The target was a sensory transduction regulator from Streptomycetaceae.

Target sequence: MTADHEAHPAHVLLHTDWSRLVKQWATTAGLPVHDEDTHVSLDVTRRQAAADDLHVHLTTSSRFLVAFITNGRTLGPGELARAAAAANAWNIEQLMPTLSVWNVRGKQPHLAGVCTLPLLCRMSQNDFDGTASGWVDQATTMFARCREVFRL

Starting minibinder: MKMLIDIDGEDFLDFFKSLISFLLNLDLEINVFKENGEVVVKIFFLSEKNKRAFGLKDGEEVEIEIRVKTKSSEEAKKIIKFLNDVKKEIEKYR

Here is the predicted structure of the unmutated complex.
């Protein structure tokens, strides 16, 4: 009997291989990547003139791979209430990204979207790429609504 | 799309509670059965907005498959009962 195995090499465990999956996705998509010990950061330049450039930071927390997505915009004085309203409006309609205001009491308050996947999940590279690209597309729509509807 | 999870029965309940929180709503179909000494849980997304979060088109399917390795028949029965109770709660709100 020749080595006839039904192992599907496409599915890998996020807990051990998430950073490799991210870097391969980034390479395929032509995205600049910055790899550090505990997180991976990506810059996403949107080709659409009206769309925000995005910064994606991936790390693990507890049982999840966490993607933290920002448009790099610091909220000004008096924008915090409007940003909270925008987050509420988005979160009521959409499951991911989950939108919120970060660093409210800090130096640079900003909007960020959070996306997660369970670390015990096994995924193919292709399914991971689809998911990660979907996060970016959703975040692009999300920040466009913030800008267009809430003047953020 | 198919997300595969293998987990020991002793870790399952805590993991599943976290997973439900991750899914953010209960618009799901859950099928539970035994196969080859494992408890198999298949979770299907019924909402199209959940599918978009995974980069999928309308009509494509999203499935999470969890295979739970149990150390005894008693552990398997506890897990199946728990999942059937969750399934009943989800169905109340559909």
């Amino acid at each position: 009997m020749t080595a006839d195995h039904e192992a599907h090499p496409a599915h890998v465990l996020l807990h051990t291989d998430w950073s490799r999956l991210v870097k391969q996705w980034a390479t395929t998509a032509g995205l600049p990547v910055h790899d550090e010990d505990t997180h991976v950061s990506l810059d996403v330049t949107r080709r659409q003139a009206a769309a925000d450039d995005l910064h994606v930071h991936l790390t693990t927390s507890s049982r999840f791979l966490v993607a933290f997505i920002t448009n790099g915009r610091t909220l000004g004085p008096g924008e915090l209430a409007r940003a909270a309203a925008a987050a509420n409006a988005w979160n009521i309609e959409q499951l991911m990204p989950t939108l919120s205001v970060w660093n409210v009491r800090g130096k640079q308050p900003h909007l960020a979207g959070v996306c997660t996947l369970p670390l015990l999940c096994r995924m193919s590279q292709n399914d991971f790429d689809g998911t990660a690209s979907g996060w970016v597309d959703q975040a692009t729509t999300m920040f466009a609504r913030c800008r267009e509807v809430f003047r953020l | 799309m198919k997300m595969l999870i293998d987990i020991d029965g002793e870790d399952f309940l805590d993991f599943f509670k976290s997973l439900i929180s991750f899914l953010l709503n209960l618009d799901l179909e859950i099928n539970v059965f035994k196969e080859n000494g494992e408890v198999v849980v298949k979770i299907f997304f019924l909402s199209e907005k959940n599918k978009r979060a995974f980069g999928l088109k309308d009509g494509e399917e999203v499935e999470i498959e969890i295979r739970v390795k149990t150390k005894s028949s008693e552990e398997a029965k506890k897990i199946i009962k728990f999942l059937n109770d969750v399934k009943k709660e989800i169905e109340k709100y559909r």

All structures and changes in binding described here were predicted by a computational model, not measured.

The first mutant changed binder leucine 4 to alanine and leucine 19 to phenylalanine. Leu4 had packed against target His11 and formed a backbone hydrogen bond with Arg122, while Leu19 had grazed Pro118. The mutant scored below the starting design, which remained the incumbent. No reliable pose emerged, and the effects of the two substitutions could not be separated.

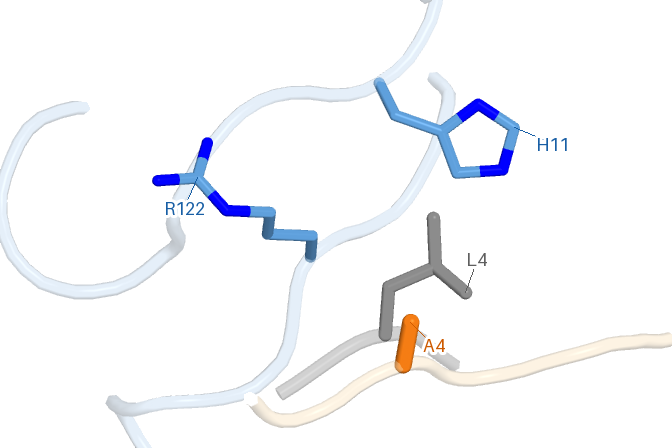
Leucine 4 to alanine near target His11 and Arg122, with the old side chain gray, the new one orange and target residues blue. Only one of the repeated predictions is pictured each time, with dashes for its possible hydrogen bonds; only those that persist from model to model count as bonds in the text.

Changing phenylalanine 22 to leucine altered a first-helix residue that had contacted target Phe64, Met96, Thr116, Leu117 and Pro118. This mutant outperformed the start in silico and became the incumbent. Leu22 retained only Phe64, and binder Leu24 left target Leu95, so the contacts did not explain the gain.

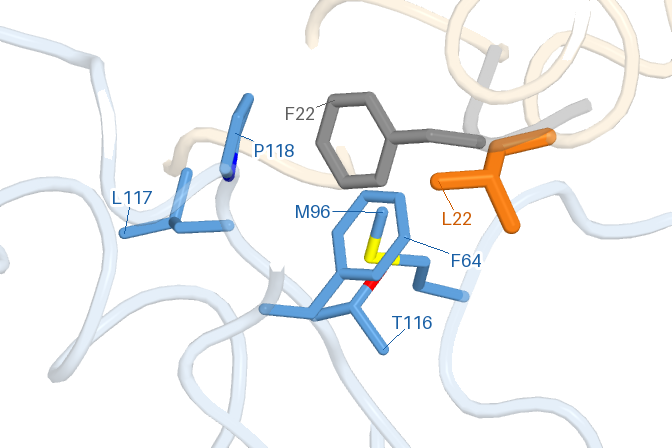
Phenylalanine 22 to leucine, with target Phe64, Met96, Thr116, Leu117 and Pro118.

The next mutant combined leucine 23 to tryptophan with lysine 77 to glutamate. Leu23 had only brushed target Leu95, and Lys77, in the third helix, had no stable target contact. The pair scored far above the incumbent and was carried forward. Trp23 packed against target Leu95, Met96 and Pro118 and hydrogen-bonded to Thr116, while Glu77 stayed off the interface. The indole, which offers both a broad nonpolar face and an NH donor, was the likelier contributor, although it was not tested alone.

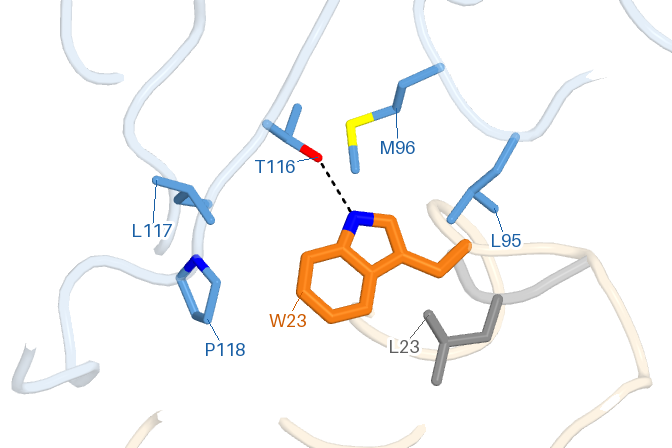
Leucine 23 to tryptophan, with target Leu95, Met96, Thr116, Leu117 and Pro118.

Leucine 19 to isoleucine was paired with phenylalanine 54 to valine. Leu19 by then rested on target Pro118, and Phe54, in the second helix, contacted Leu95, Met96 and Leu117, with a backbone hydrogen bond to Thr131. The result scored far below the incumbent. It could not be placed confidently on the target, perhaps because valine filled less space or because both new residues were beta-branched, a shape that helices disfavor.

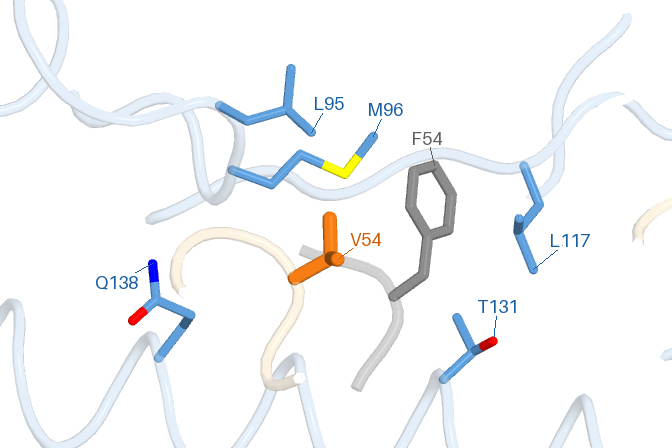
Phenylalanine 54 to valine, with target Leu95, Met96, Leu117, Thr131 and Gln138.

Leucine 4 to arginine replaced the first-strand side chain lying against target His11. In silico, this mutant underperformed by a wide margin. The backbone bond to Arg122 survived, but the His11 packing disappeared, as did the hydrogen bond from binder Trp23 to target Thr116. The site probably preferred leucine's nonpolar bulk to a long, charged side chain.

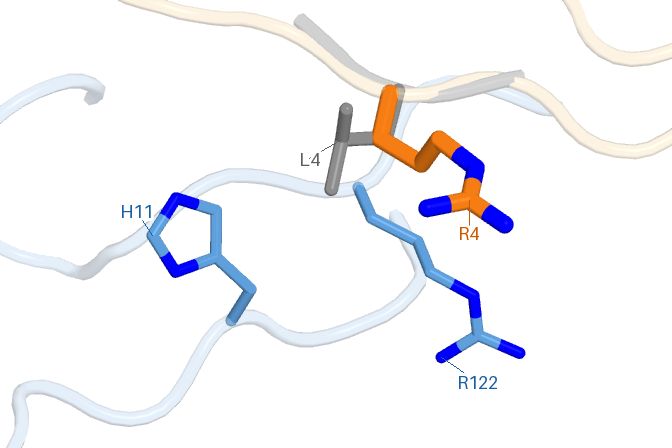
Leucine 4 to arginine, with target His11 and Arg122.

Another mutant changed isoleucine 5 to methionine and glycine 55 to asparagine. Ile5 had packed against target Pro118, Leu120 and Cys121, and Gly55, in a loop, had skimmed Gly130, Thr131 and Gly134. It scored far below the incumbent. Met5 kept the same partners, and Asn55 contacted both target glycines and hydrogen-bonded to the Gly130 backbone. However, binder Ala53 lost its backbone bond to target Trp135, suggesting that the added side chain may have displaced this segment.

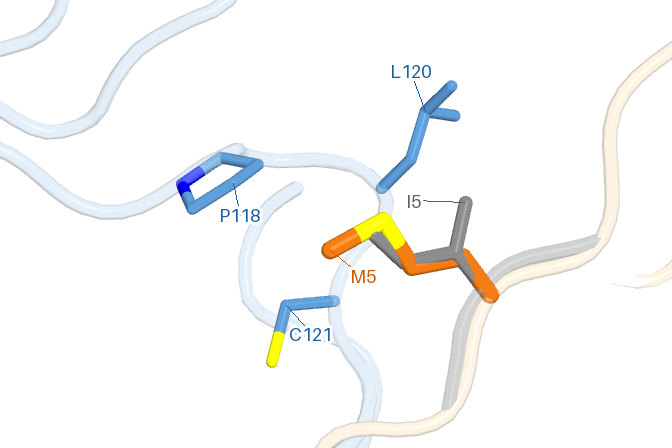
Isoleucine 5 to methionine, with target Pro118, Leu120 and Cys121.

Tryptophan 23 to phenylalanine was tested with lysine 49 to methionine. Trp23 had engaged target Leu95, Met96, Pro118 and Thr116, and Lys49 had lain against Glu93. The mutant underperformed heavily in silico. Phe23 reached only Leu95, and Met49 contacted Gln94 instead of Glu93. The smaller ring, which cannot donate a hydrogen bond, plausibly contributed, as might the loss of a positive charge beside the glutamate.

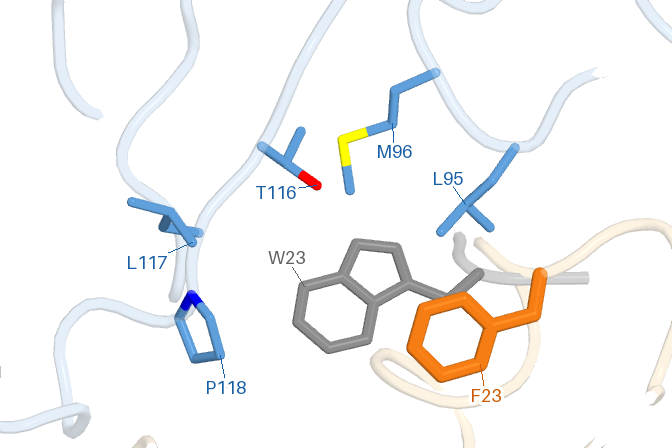
Tryptophan 23 to phenylalanine, with target Leu95, Met96, Thr116, Leu117 and Pro118.

Phenylalanine 15 to lysine and leucine 22 to asparagine were introduced together. Phe15 had covered target Arg63, Pro118 and Leu120, and Leu22 now touched Phe64 and Thr116. The mutant scored far below the incumbent. Lys15 kept only Arg63, a like-charged neighbor, while Asn22 hydrogen-bonded to Thr116 but left Phe64. That bond apparently could not repay the lost hydrophobic packing.

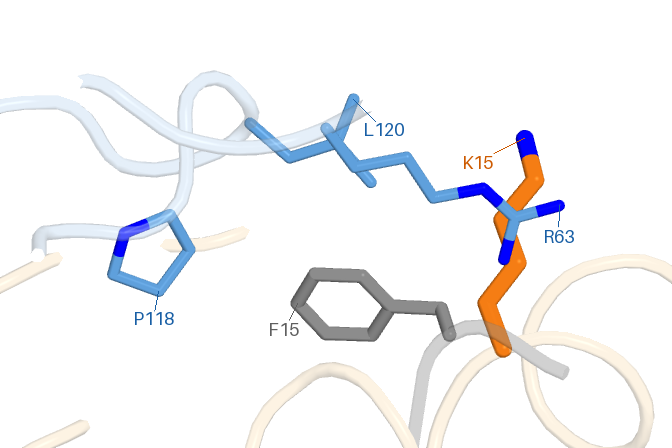
Phenylalanine 15 to lysine, with target Arg63, Pro118 and Leu120.

Asparagine 50 to aspartate altered a second-helix residue in marginal contact with target Leu95. A large drop followed, leaving the mutant well below the incumbent in silico. Asp50 remained marginal, but binder Ile5, Phe15 and Ser18 lost target Pro118, Arg63 and Phe64, respectively. A negative charge may have been unwelcome near Leu95, although the local contacts did not account for these other losses.

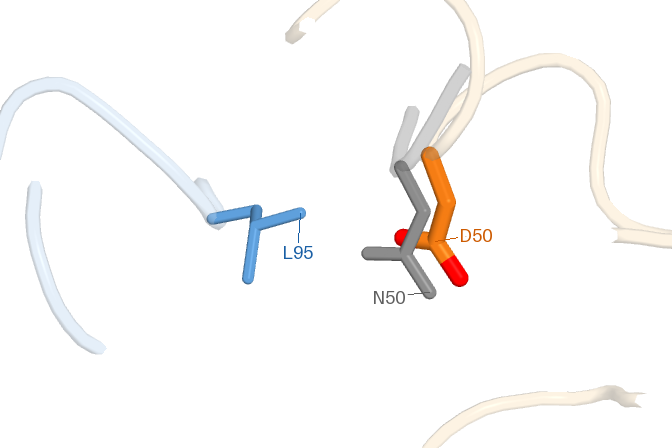
Asparagine 50 to aspartate, with target Leu95.

Leucine 19 to tyrosine replaced a side chain packed on target Pro118. This mutant scored below the incumbent. Tyr19 kept Pro118 and added Phe64, but binder Ile5, Phe15 and Ser18 again lost those same contacts. Since the phenylalanine and isoleucine mutants had also fallen behind, albeit with second substitutions, the position may have suited leucine's particular shape.

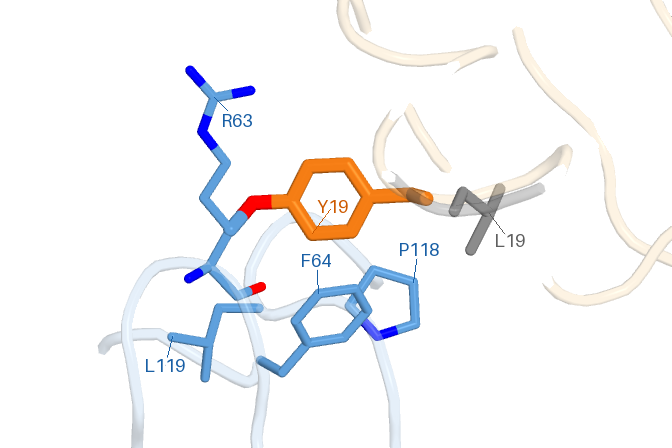
Leucine 19 to tyrosine, with target Arg63, Phe64, Pro118 and Leu119.

Asparagine 25 to arginine, in a loop, was combined with glutamate 38 to histidine, in the third strand. Neither original residue had a persistent target contact. The mutant outperformed the incumbent in silico and replaced it. Arg25 hydrogen-bonded to the backbone of target Asn91, whereas His38 stayed clear of the target, and binder Lys49 stopped packing on target Glu93. Arginine's reach offered a plausible explanation, but an effect of His38 was not excluded.

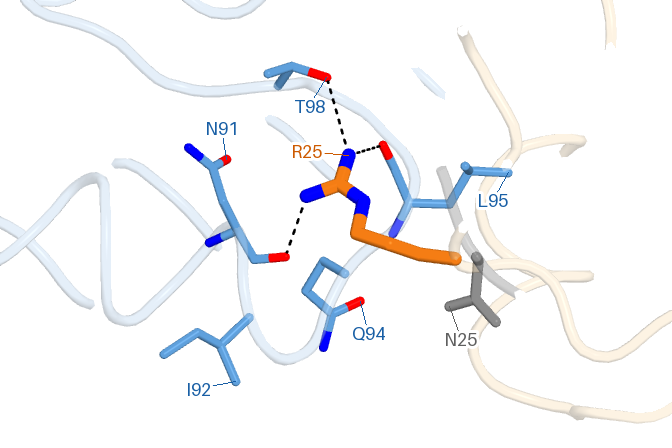
Asparagine 25 to arginine, with target Asn91, Ile92, Gln94, Leu95 and Thr98.

Methionine 3 to leucine changed a first-strand residue in contact with target Cys121. It scored above the incumbent and was retained. Leu3 packed against both Cys121 and Met123, and binder Trp23 gained target Leu117. The less flexible leucine may have seated the strand better, though the Met123 contact alone was no explanation, having also appeared in several lower-scoring mutants.

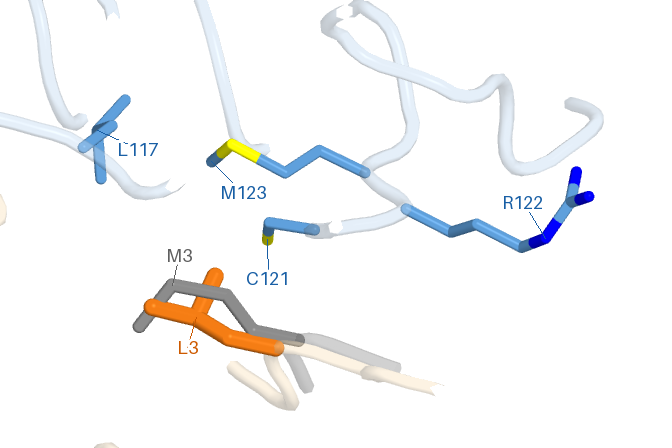
Methionine 3 to leucine, with target Leu117, Cys121, Arg122 and Met123.

The following mutant changed lysine 49 to histidine and phenylalanine 54 to serine. Lys49 now formed a salt bridge with target Glu93, and Phe54 packed on Leu95 and Met96. It underperformed sharply in silico. No dependable pose was obtained. Histidine is short and mostly neutral, and serine offers little nonpolar surface, so either could have been responsible.

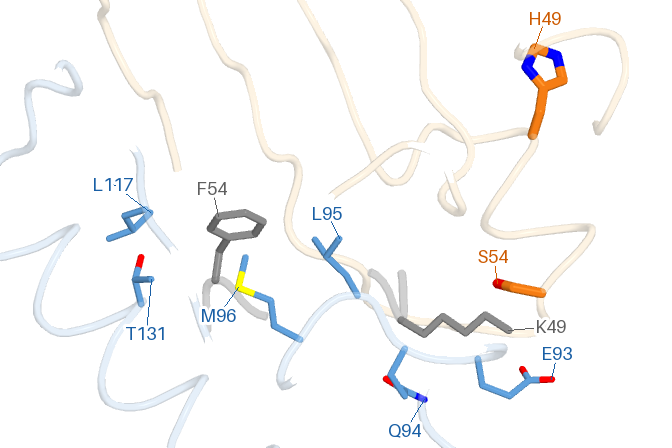
Phenylalanine 54 to serine and lysine 49 to histidine, overlaid on the earlier design's pose, with target Glu93, Gln94, Leu95, Met96, Leu117 and Thr131.

Leucine 3 to histidine accompanied phenylalanine 15 to glutamine. Leu3 had contacted target Cys121 and Met123, and Phe15 had contacted Arg63, Pro118 and Leu120. This pair scored far below the incumbent. Its placement was uncertain, consistent with polar groups fitting poorly on a largely hydrophobic stretch of the target.

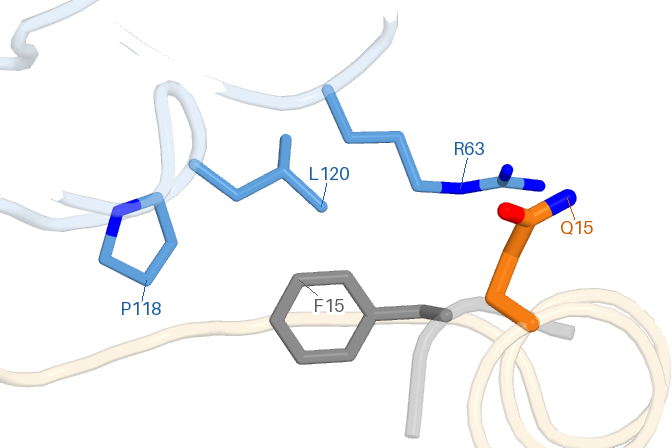
Phenylalanine 15 to glutamine, overlaid on the earlier design's pose, with target Arg63, Pro118 and Leu120.

Asparagine 50 to tyrosine was joined by alanine 53 to phenylalanine. Both original residues had packed on target Leu95, and Ala53 had also touched Met96 and bonded to Trp135 through its backbone. In silico, the mutant underperformed by a large margin. The rings kept the packing partners, but the Trp135 bond and the salt bridge from binder Lys49 to target Glu93 disappeared. The added bulk probably shifted the second helix.

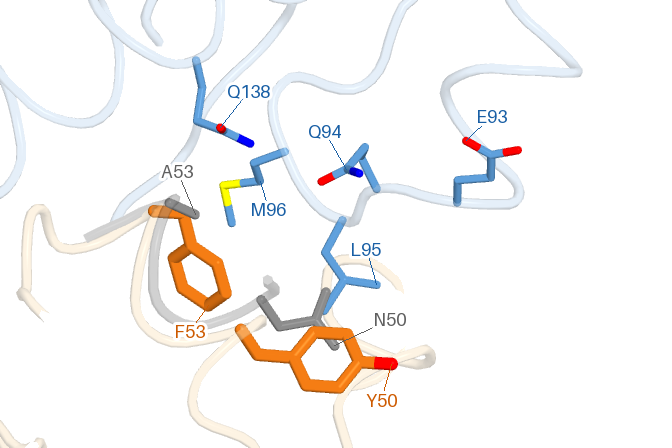
Alanine 53 to phenylalanine and asparagine 50 to tyrosine, with target Glu93, Gln94, Leu95, Met96 and Gln138.

Tryptophan 23 to alanine removed the ring that contacted target Leu95, Met96, Leu117 and Pro118 and hydrogen-bonded to Thr116. The mutant scored far below the incumbent. No confident binding mode remained, and because this substitution stood alone, it supported Trp23 as an anchor of the predicted interface.

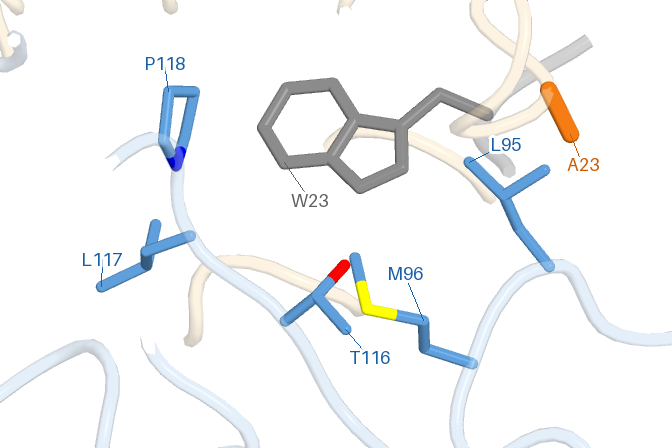
Tryptophan 23 to alanine, with target Leu95, Met96, Thr116, Leu117 and Pro118.

Leucine 4 to glutamate was combined with phenylalanine 54 to aspartate. Leu4 had engaged target His11 and Arg122, and Phe54 had covered Leu95 and Met96. The mutant greatly underperformed the incumbent in silico. It lacked a reliable pose, probably reflecting the cost of burying carboxylates where nonpolar side chains had packed.

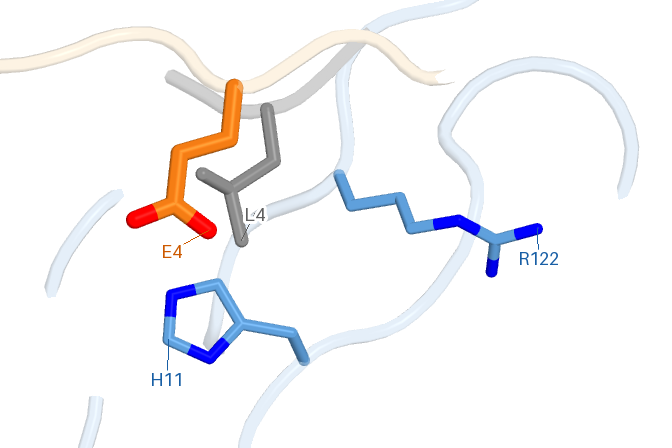
Leucine 4 to glutamate, with target His11 and Arg122.

The best design carried Leu3, Leu22, Trp23, Arg25, His38 and Glu77 as its substitutions. It scored far above the start and had a confidently predicted interface.

Final sequence: MKLLIDIDGEDFLDFFKSLISLWLRLDLEINVFKENGHVVVKIFFLSEKNKRAFGLKDGEEVEIEIRVKTKSSEEAEKIIKFLNDVKKEIEKYR

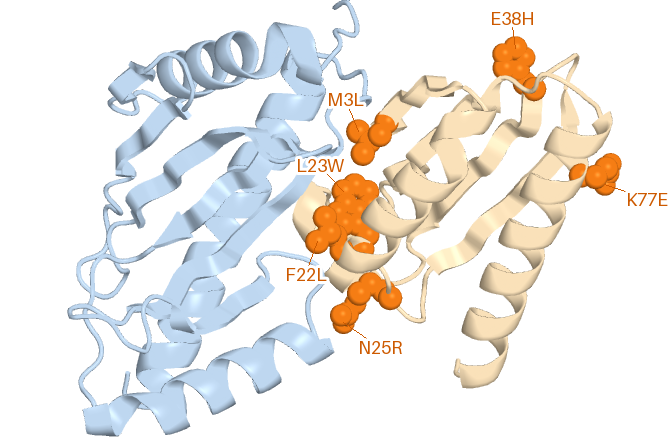
The final complex, with the target pale blue, the binder pale orange and side chains that differ from the start shown as orange spheres.

Overall, the predictions favored hydrophobic coverage of target Leu95, Met96 and the stretch from Leu117 to Met123. Binder Trp23 anchored this surface while hydrogen-bonding to target Thr116, supported by aromatic Phe15 and Phe54 and by leucines at 19 and 22. On the first strand, the model preferred leucine at 3 and 4 and retained Ile5, with a backbone bond from position 4 to target Arg122. At the rim, the favored design used Arg25 to reach the backbone of target Asn91 and Ile92, Lys49 to pair with Glu93, and compact residues at 50, 53 and 55.

The predictions argued against shrinking Trp23, placing arginine at 4 or aspartate at 50, and enlarging Leu19. With less certainty, because the substitutions came in pairs, they also disfavored polar residues at 3, 15 and 22, small or charged residues at 54, and large rings at 50 and 53.